Designing a nanobody against a lysozyme inhibitor from Xanthomonadales

This site on the Xanthomonadales lysozyme inhibitor mixes exposed aromatic and aliphatic side chains with charged groups and an open stretch of strand backbone. A binder has to cover the greasy surface while replacing the hydrogen bonds that polar groups lose when water leaves. All structures and changes in binding described here come from computer modelling, and none is measured.

Target sequence, possibly a single domain: MRWTWMLLSALATVHLAGCARDQSDTPTRPFTTEGVHFALTPSAARDCDPETVYEAVIGWRVQRPGRVRVDIRVDGAEGELFARSNEPEGSERTGPWVRRGMWFMLVDRDSGEVLAAQRAGPETCD

Starting nanobody: DVQLVESGGGLVQPGGSLRLSCAASESIFSDFLMAWYRQGPGEQRELVAVIFRSGSTVYADSVKGRFTISRDNAKNMVYLLMSNLRPEDTAVYYCNRPSGGPWGQGTQVTVSS

The predicted pose of the binder on its target:
């Protein structure tokens, strides 16, 4: 009498969560580089409702030698192009479409460097 | 220099539909967020809808469920499909970047019996 014991092959569940980061690159926290000012005014929506929209004025100033050309992008350094300027200082109104959690990125157009990033608040919601 | 040309306006009865078109002269507009605005008689210009390059949209509350913004990036076109039109939708309609800028002539929409 021949006894065949088949070892049950463990079904490896492939976890794909690590590969799901095909989104635009956003930072982990707001920042500015030296000599750079970048701000949203107001910095936050009036409440934590994810559907609440508001209008911001986005201001920038880049104190660097030479000519500075900037792009203002949404949700990544190669994200949606909101505004483009050849001026080292300026401001732009968004219109009432800004939502909590949106990133605004100040990008040097020539180098692709992210000079600053700010996130529309509120940062925390209980 | 970028030029934006609005078209497709006209006179329509309440409950009717119109499709507005916005043609951009340069391909850079396929990279921008784009918007429709409107200005009624004696009113300030107001945002109607925004469309992202990704196809995501934002609508003013007054038009939500009735208007649809869309884009064809290959043709440098932005559209506004307006359905169930009401007299209060009477305005000159403009397309532009959300940050504003030089405005075109717009296209007149008149909703009247």
């Amino acid at each position: 009498m021949r006894w065949t014991w088949m070892l049950l092959s463990a079904l490896a569940t492939v976890h794909l969560a690590g590969c799901a980061r095909d989104q635009s690159d956003t930072p982990t926290r707001p920042f500015t580089t030296e000599g750079v000012h970048f701000a949203l005014t107001p910095s936050a929506a009036r409440d934590c409702d994810p559907e609440t929209v508001y209008e911001a004025v986005i201001g920038w100033r880049v104190q660097r030698p030479g000519r500075v050309r900037v792009d203002i992008r949404v949700d990544g350094a190669e994200g949606e192009l909101f505004a483009r300027s050849n001026e080292p200082e300026g401001s732009e109104r968004t219109g009432p479409w800004v939502r909590r959690g949106m990133w605004f990125m100040l990008v040097d157009r020539d180098s692709g460097e992210v000079l600053a990033a700010q996130r529309a608040g509120p940062e925390t919601c209980d | 220099d970028v030029q934006l040309v609005e078209s497709g306006g006209g006179l329509v009865q309440p409950g009717g539909s119109l499709r507005l078109s916005c043609a951009a002269s340069e391909s850079i507009f396929s990279d921008f967020l784009m918007a429709w605005y409107r200005q009624g008689p004696g009113e300030q210009r107001e945002l109607v809808a925004v469309i992202f390059r990704s196809g995501s949209t934002v609508y003013a509350d007054s038009v939500k469920g009735r208007f649809t913004i869309s884009r064809d990036n290959a043709k440098n076109m932005v559209y506004l499909l307006m359905s169930n039109l009401r007299p209060e939708d009477t305005a000159v309609y403009y397309c532009n970047r959300p940050s504003g800028g030089p405005w075109g002539q717009g296209t007149q929409v008149t909703v009247s019996s």

Numbering is sequential along each chain, with no antibody scheme. Initially, Asp31 in the binder's CDR1 forms a salt bridge with target Arg73, and both Asp31 and Leu33 pair backbone to backbone with target Leu81. Binder Phe32, Leu33 and Pro98 rest on target Phe82, while Leu33, Val50, Phe52, Val58 and Pro98 gather around target Trp97. Each candidate is made from and compared with the baseline, the best design so far.

The replacements L33K/S54H, in CDR1 and CDR2, are predicted to be very damaging. Leu33 lies against target Glu80, Leu81, Phe82 and Trp97, and the backbone of Ser54 bonds to Glu80, but the variant has no reliable binding position. Burying lysine's charge among aromatic rings is a plausible cost, although His54 may contribute.

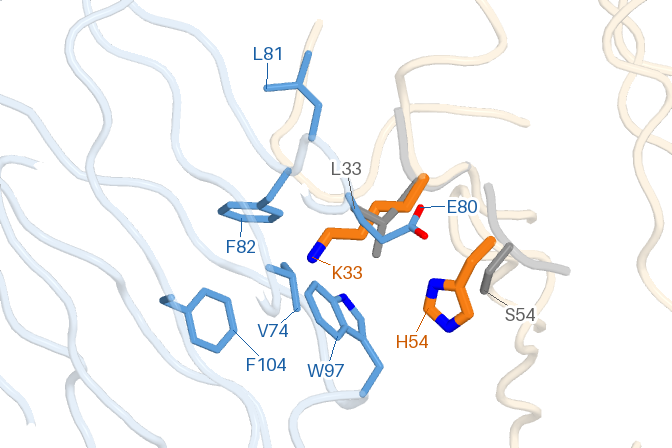
L33K/S54H overlaid on the earlier pose near target Glu80, Phe82 and Trp97, with old side chains gray, new ones orange and target residues blue. Only one of the repeated predictions is pictured each time, with dashes for its possible hydrogen bonds; the text goes by what most predictions agree on, which may be fewer bonds.

For S30R/S56N, also in CDR1 and CDR2, the predicted effect is strongly positive. Neither position touches the target consistently, before or after. Elsewhere, the side chain of binder Ser54 gains a hydrogen bond to target Glu80, while binder Ser99 in CDR3 leaves Glu92, meets Ala83 and bonds to the Phe82 backbone. The benefit may be indirect and cannot be assigned to either replacement. Both enter the baseline.

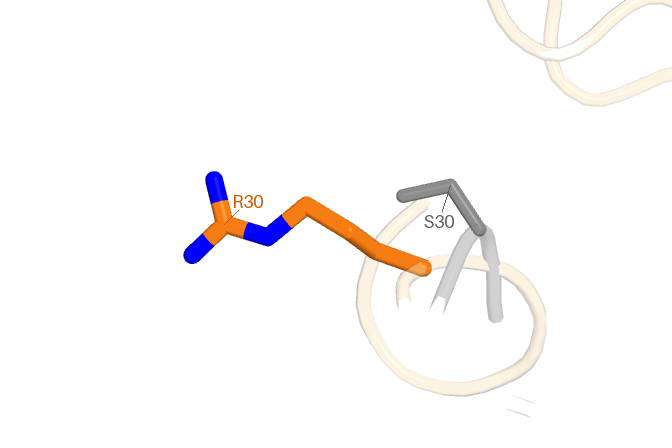
S30R, with no target residue near enough to be drawn.

T57N in CDR2 is expected to enhance affinity greatly. Thr57 only grazes target Arg99, whereas Asn57 and its neighbor Asn56 form backbone hydrogen bonds to it. Binder Phe52 shifts from target Glu80 to Met102 and Arg53 settles against Glu80, although Ser54 loses its backbone bond there and Asp31 packs less on Leu81. Since the new bonds use the main chain, asparagine probably allows a loop shape that β-branched threonine resists. Asn57 is carried forward.

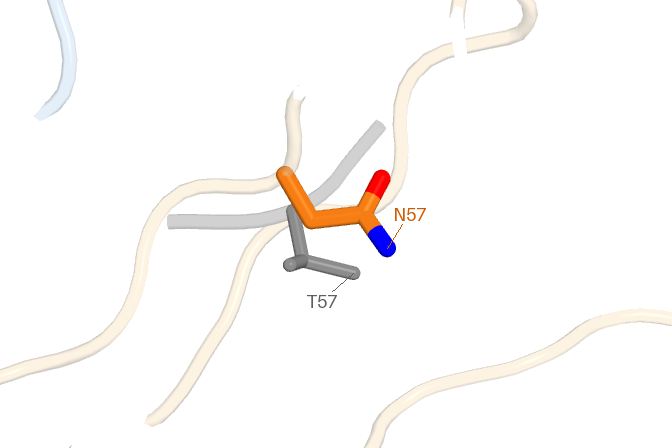
T57N, shown without target residues because none lies close enough.

L33Q is heavily disfavored by the calculation. Leucine's contacts with target Glu80, Phe82 and Trp97 give way to an uncertain binding arrangement. Glutamine is similar in size, so the likely problem is a polar amide in a largely hydrophobic space.

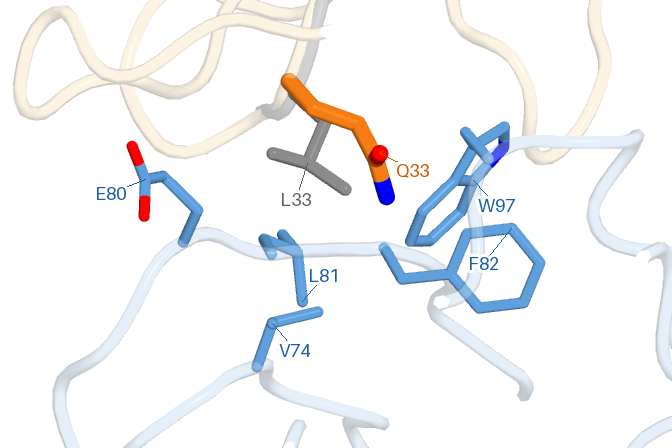
L33Q superimposed on the earlier pose, among target Glu80, Leu81, Phe82 and Trp97.

R53F in CDR2 is predicted to be tolerated, with essentially no change. Like arginine, phenylalanine lies against target Glu80 and bonds to it through the backbone, so the positive charge appears dispensable. The baseline keeps Arg53.

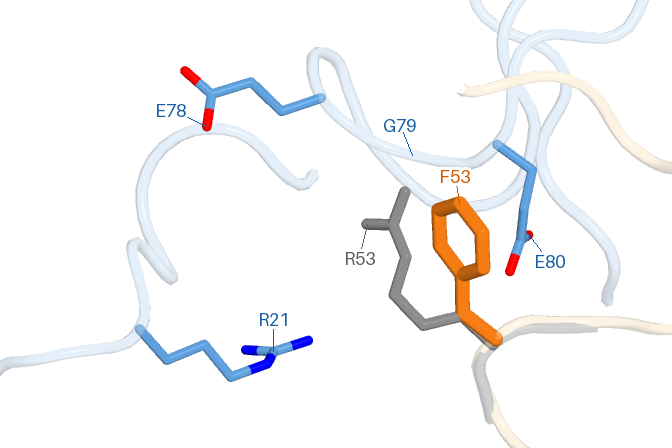
R53F beside target Glu78, Gly79 and Glu80.

The pair S54L/S99G is expected to hurt. Leu54 gains a backbone bond to target Glu80 where Ser54 has no stable contact, but Gly99 lacks the hydroxyl that bonds to the Phe82 backbone and only brushes that region. Binder Asp31 and Phe32 gain packing, while Leu33, Phe52 and Arg53 lose some. The missing hydroxyl is a reasonable suspect, though the pair does not isolate it.

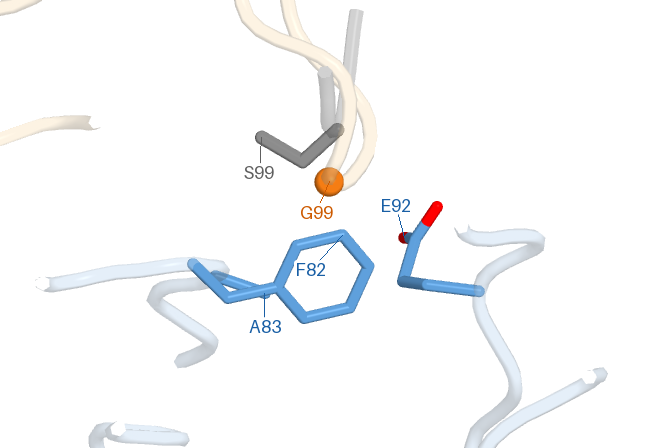
S99G near target Phe82, Ala83 and Glu92.

With N56M/S99I, the predicted effect is strongly negative. Asn56 bonds to target Arg99 through side chain and backbone, whereas methionine scarcely reaches Arg99 or Met102, and the bond from Asn57 also disappears. Binder Ile99 covers target Phe82, Ala83 and Glu92 but cannot supply serine's hydrogen bond. Added hydrophobic surface seems a poor exchange for these polar links.

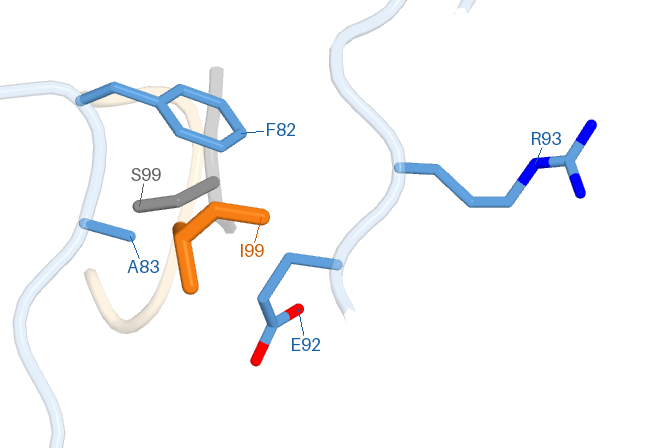
S99I alongside target Phe82, Ala83, Glu92 and Arg93.

S99N alone is expected to reduce affinity sharply. Asparagine still touches target Phe82 but loses the bond to its backbone and the contact with Ala83. Polarity is apparently insufficient, and serine's short reach probably places its hydroxyl at the necessary distance.

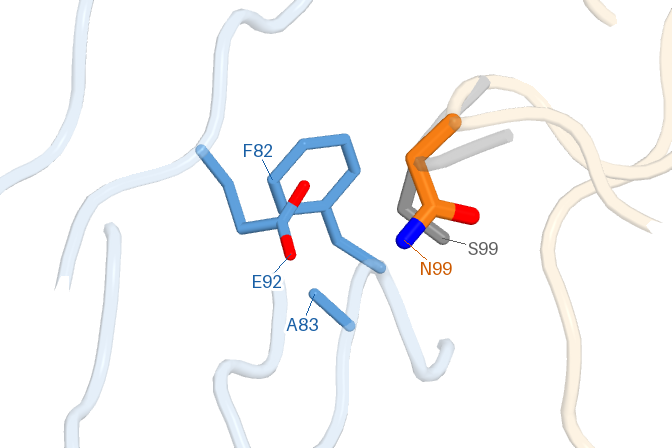
S99N with target Phe82, Ala83 and Glu92.

The calculation strongly disfavors F32P/V58T, in CDR1 and CDR2. In the baseline, Phe32 covers target Leu81 and Phe82, and Val58 meets Val53 and Trp97. The variant cannot be placed with confidence. Proline may distort the segment that pairs with the target strand, and threonine brings a hydroxyl to a nonpolar contact, so either could be responsible.

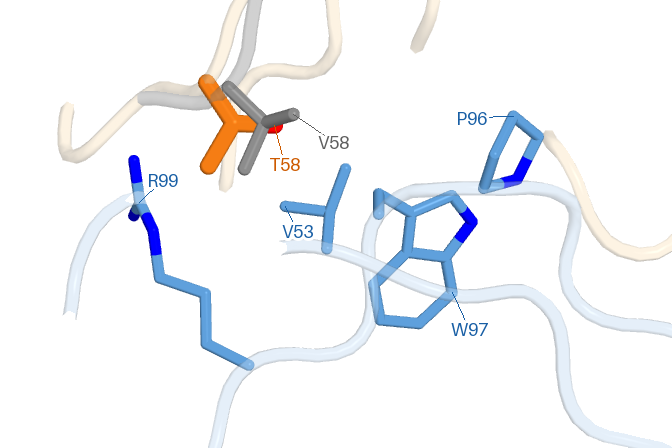
V58T laid over the earlier pose, near target Val53, Pro96, Trp97 and Arg99.

F32V is predicted to be damaging. Valine keeps the contact with target Leu81 but not with Phe82, and binder Ser99 loses its contact with Ala83. The larger ring seems necessary to span both strand residues.

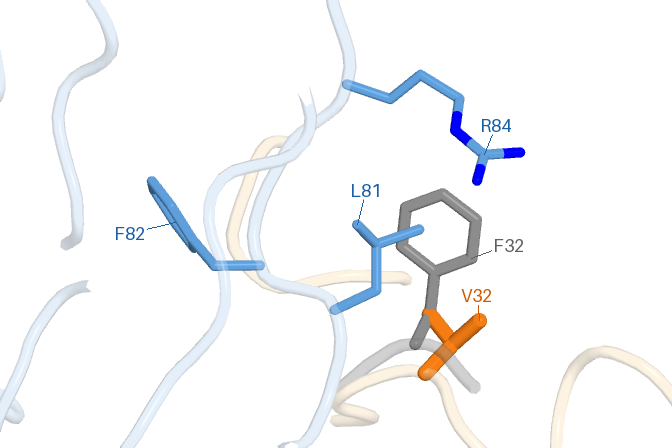
F32V next to target Leu81, Phe82 and Arg84.

L33Y is expected to hurt considerably. No dependable model of the complex emerges to replace leucine's fit against target Phe82 and Trp97. Tyrosine is probably too bulky, and its hydroxyl may go unsatisfied. Taken with glutamine, this suggests that both shape and hydrophobicity matter here.

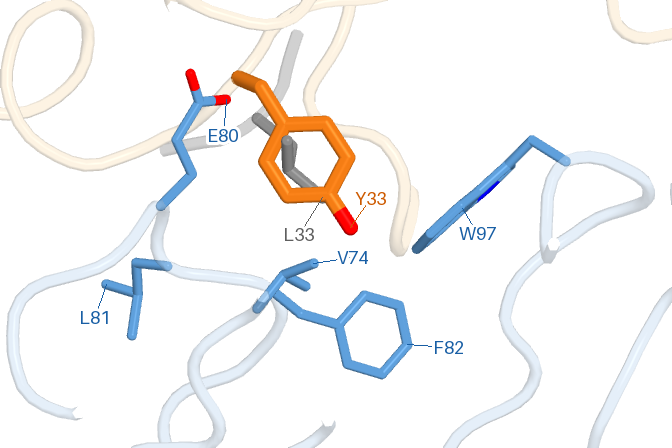
L33Y amid target Val74, Glu80, Leu81, Phe82 and Trp97.

N56D/N57T has a large negative predicted effect. Both positions lose their hydrogen bonds to target Arg99, and binder Phe52 returns from Met102 to Glu80. Aspartate might seem a natural partner for arginine, yet Asp56 makes no lasting contact. Restoring Thr57 undoes an earlier gain and could explain the result by itself.

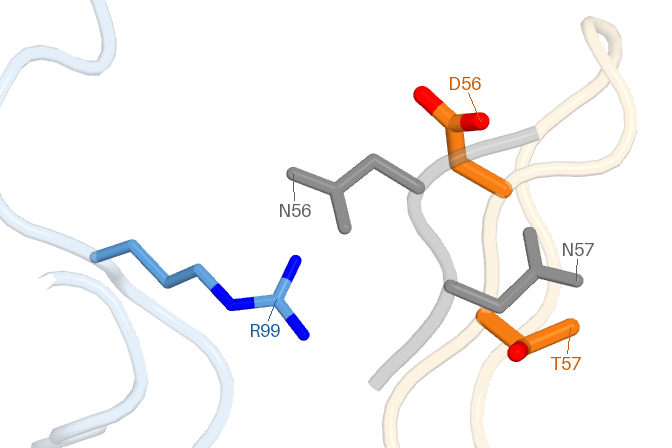
N56D/N57T with target Arg99.

D31Y in CDR1 is expected to reduce affinity. The backbone pairing with target Leu81 survives, but the salt bridge with Arg73 is gone. Tyrosine adds no contact in return, which suggests that the negative charge is this side chain's main contribution.

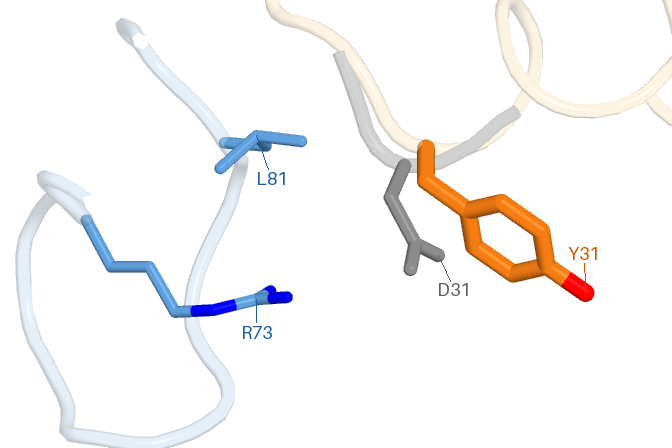
D31Y near target Arg73 and Leu81.

L33E/S99D is predicted to be severely damaging. The modelled placement becomes unreliable, so neither leucine's packing nor serine's bond to target Phe82 can be confirmed for the new residues. Both carboxylates would be costly to strip of water, and they may be repelled by target Glu80 and Glu92 respectively.

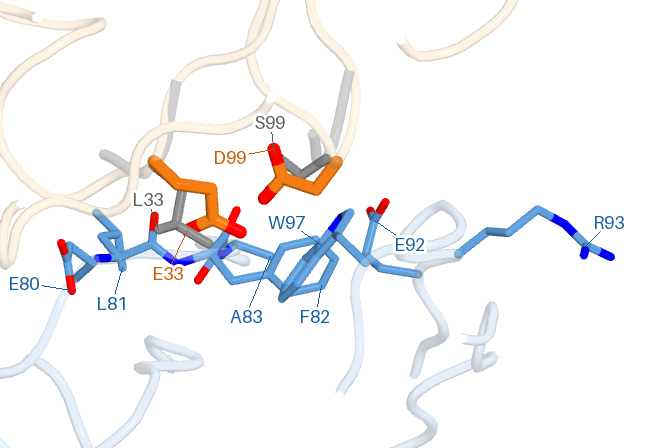
L33E/S99D mapped onto the earlier pose, with target Glu80, Phe82, Glu92 and Trp97.

L33N/R53Y is strongly disfavored by the calculation. Leu33 ordinarily adjoins the target's aromatic pair and Arg53 lies on Glu80, but this candidate yields no trustworthy pose. Because position 53 accepts phenylalanine and position 33 fares poorly with glutamine, Asn33 is the likelier cause.

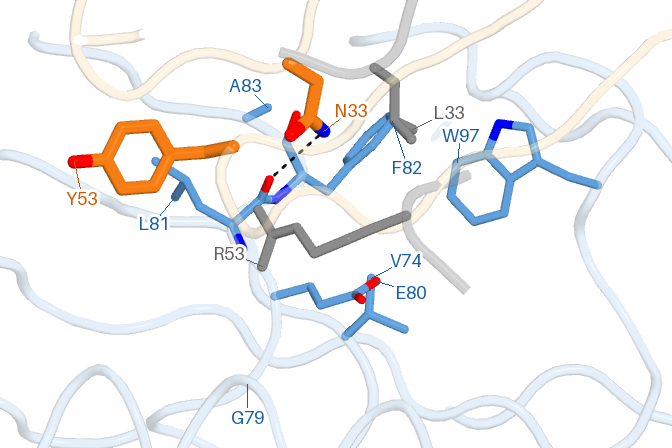
L33N/R53Y around target Gly79, Glu80, Phe82 and Trp97.

For F52H in CDR2, the predicted effect is strongly negative. Phenylalanine rests on target Trp97 and Met102, whereas histidine moves to Val74 and Asp75 and hydrogen-bonds to the latter. That exposed polar contact probably cannot repay the lost hydrophobic packing.

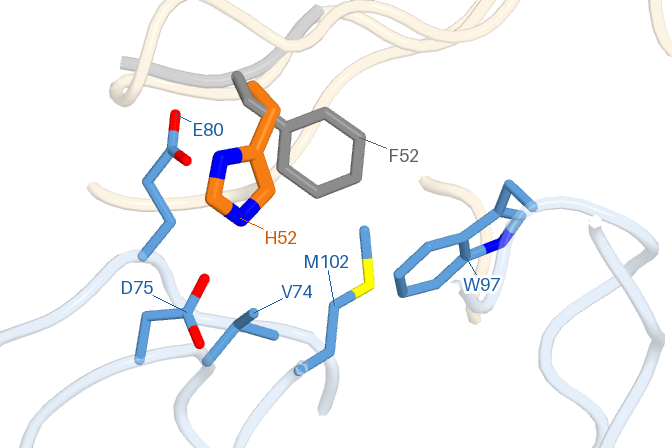
F52H among target Val74, Asp75, Trp97 and Met102.

F52D/R53M is expected to lower affinity greatly. Phe52 and Arg53 contact target Trp97, Met102 and Glu80 between them, while the variant has no well-defined binding mode. Given the histidine result, exchanging the ring for a small charged group is the more probable explanation, although Met53 is not tested alone.

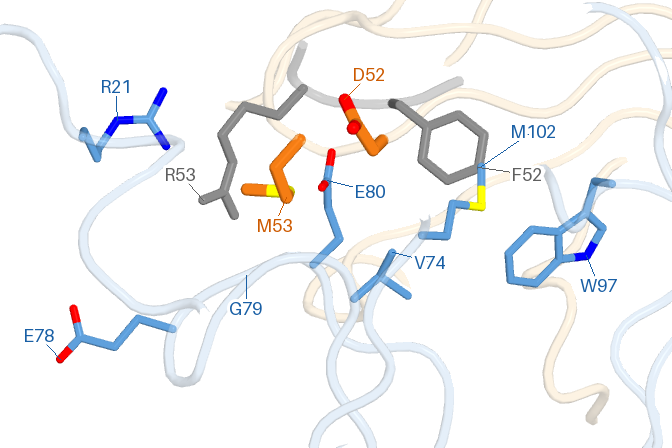
F52D/R53M placed on the earlier pose, near target Glu80, Trp97 and Met102.

The best design overall carries S30R/S56N/T57N. It is predicted to bind far better than the starting nanobody, and its interface is modelled with confidence.

Final sequence: DVQLVESGGGLVQPGGSLRLSCAASESIFRDFLMAWYRQGPGEQRELVAVIFRSGNNVYADSVKGRFTISRDNAKNMVYLLMSNLRPEDTAVYYCNRPSGGPWGQGTQVTVSS

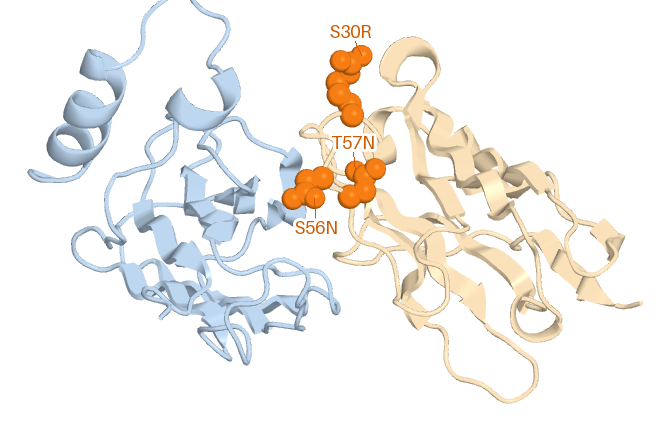
The final complex, with the target pale blue, the binder pale orange and side chains that differ from the start as orange spheres.

The predictions favor a binder that covers target Phe82 and Trp97 with well-fitted nonpolar side chains: leucine at 33 and phenylalanine at 32 and 52, supported by Leu47, Val50, Val58 and Pro98. Around this core, they favor backbone pairing with target Leu81, an acidic residue at 31 for target Arg73, and a small hydroxyl at binder position 99 for the Phe82 backbone. Asparagines at 56 and 57 suit target Arg99, with the clearest evidence for 57. Position 53 accepts arginine or phenylalanine, while the value of Arg30 by itself is unresolved. The calculation argues against polar or oversized residues at 33, smaller or more polar substitutes for the two phenylalanines, and changes that give up the salt bridge, the Ser99 hydrogen bond or the bonds to target Arg99.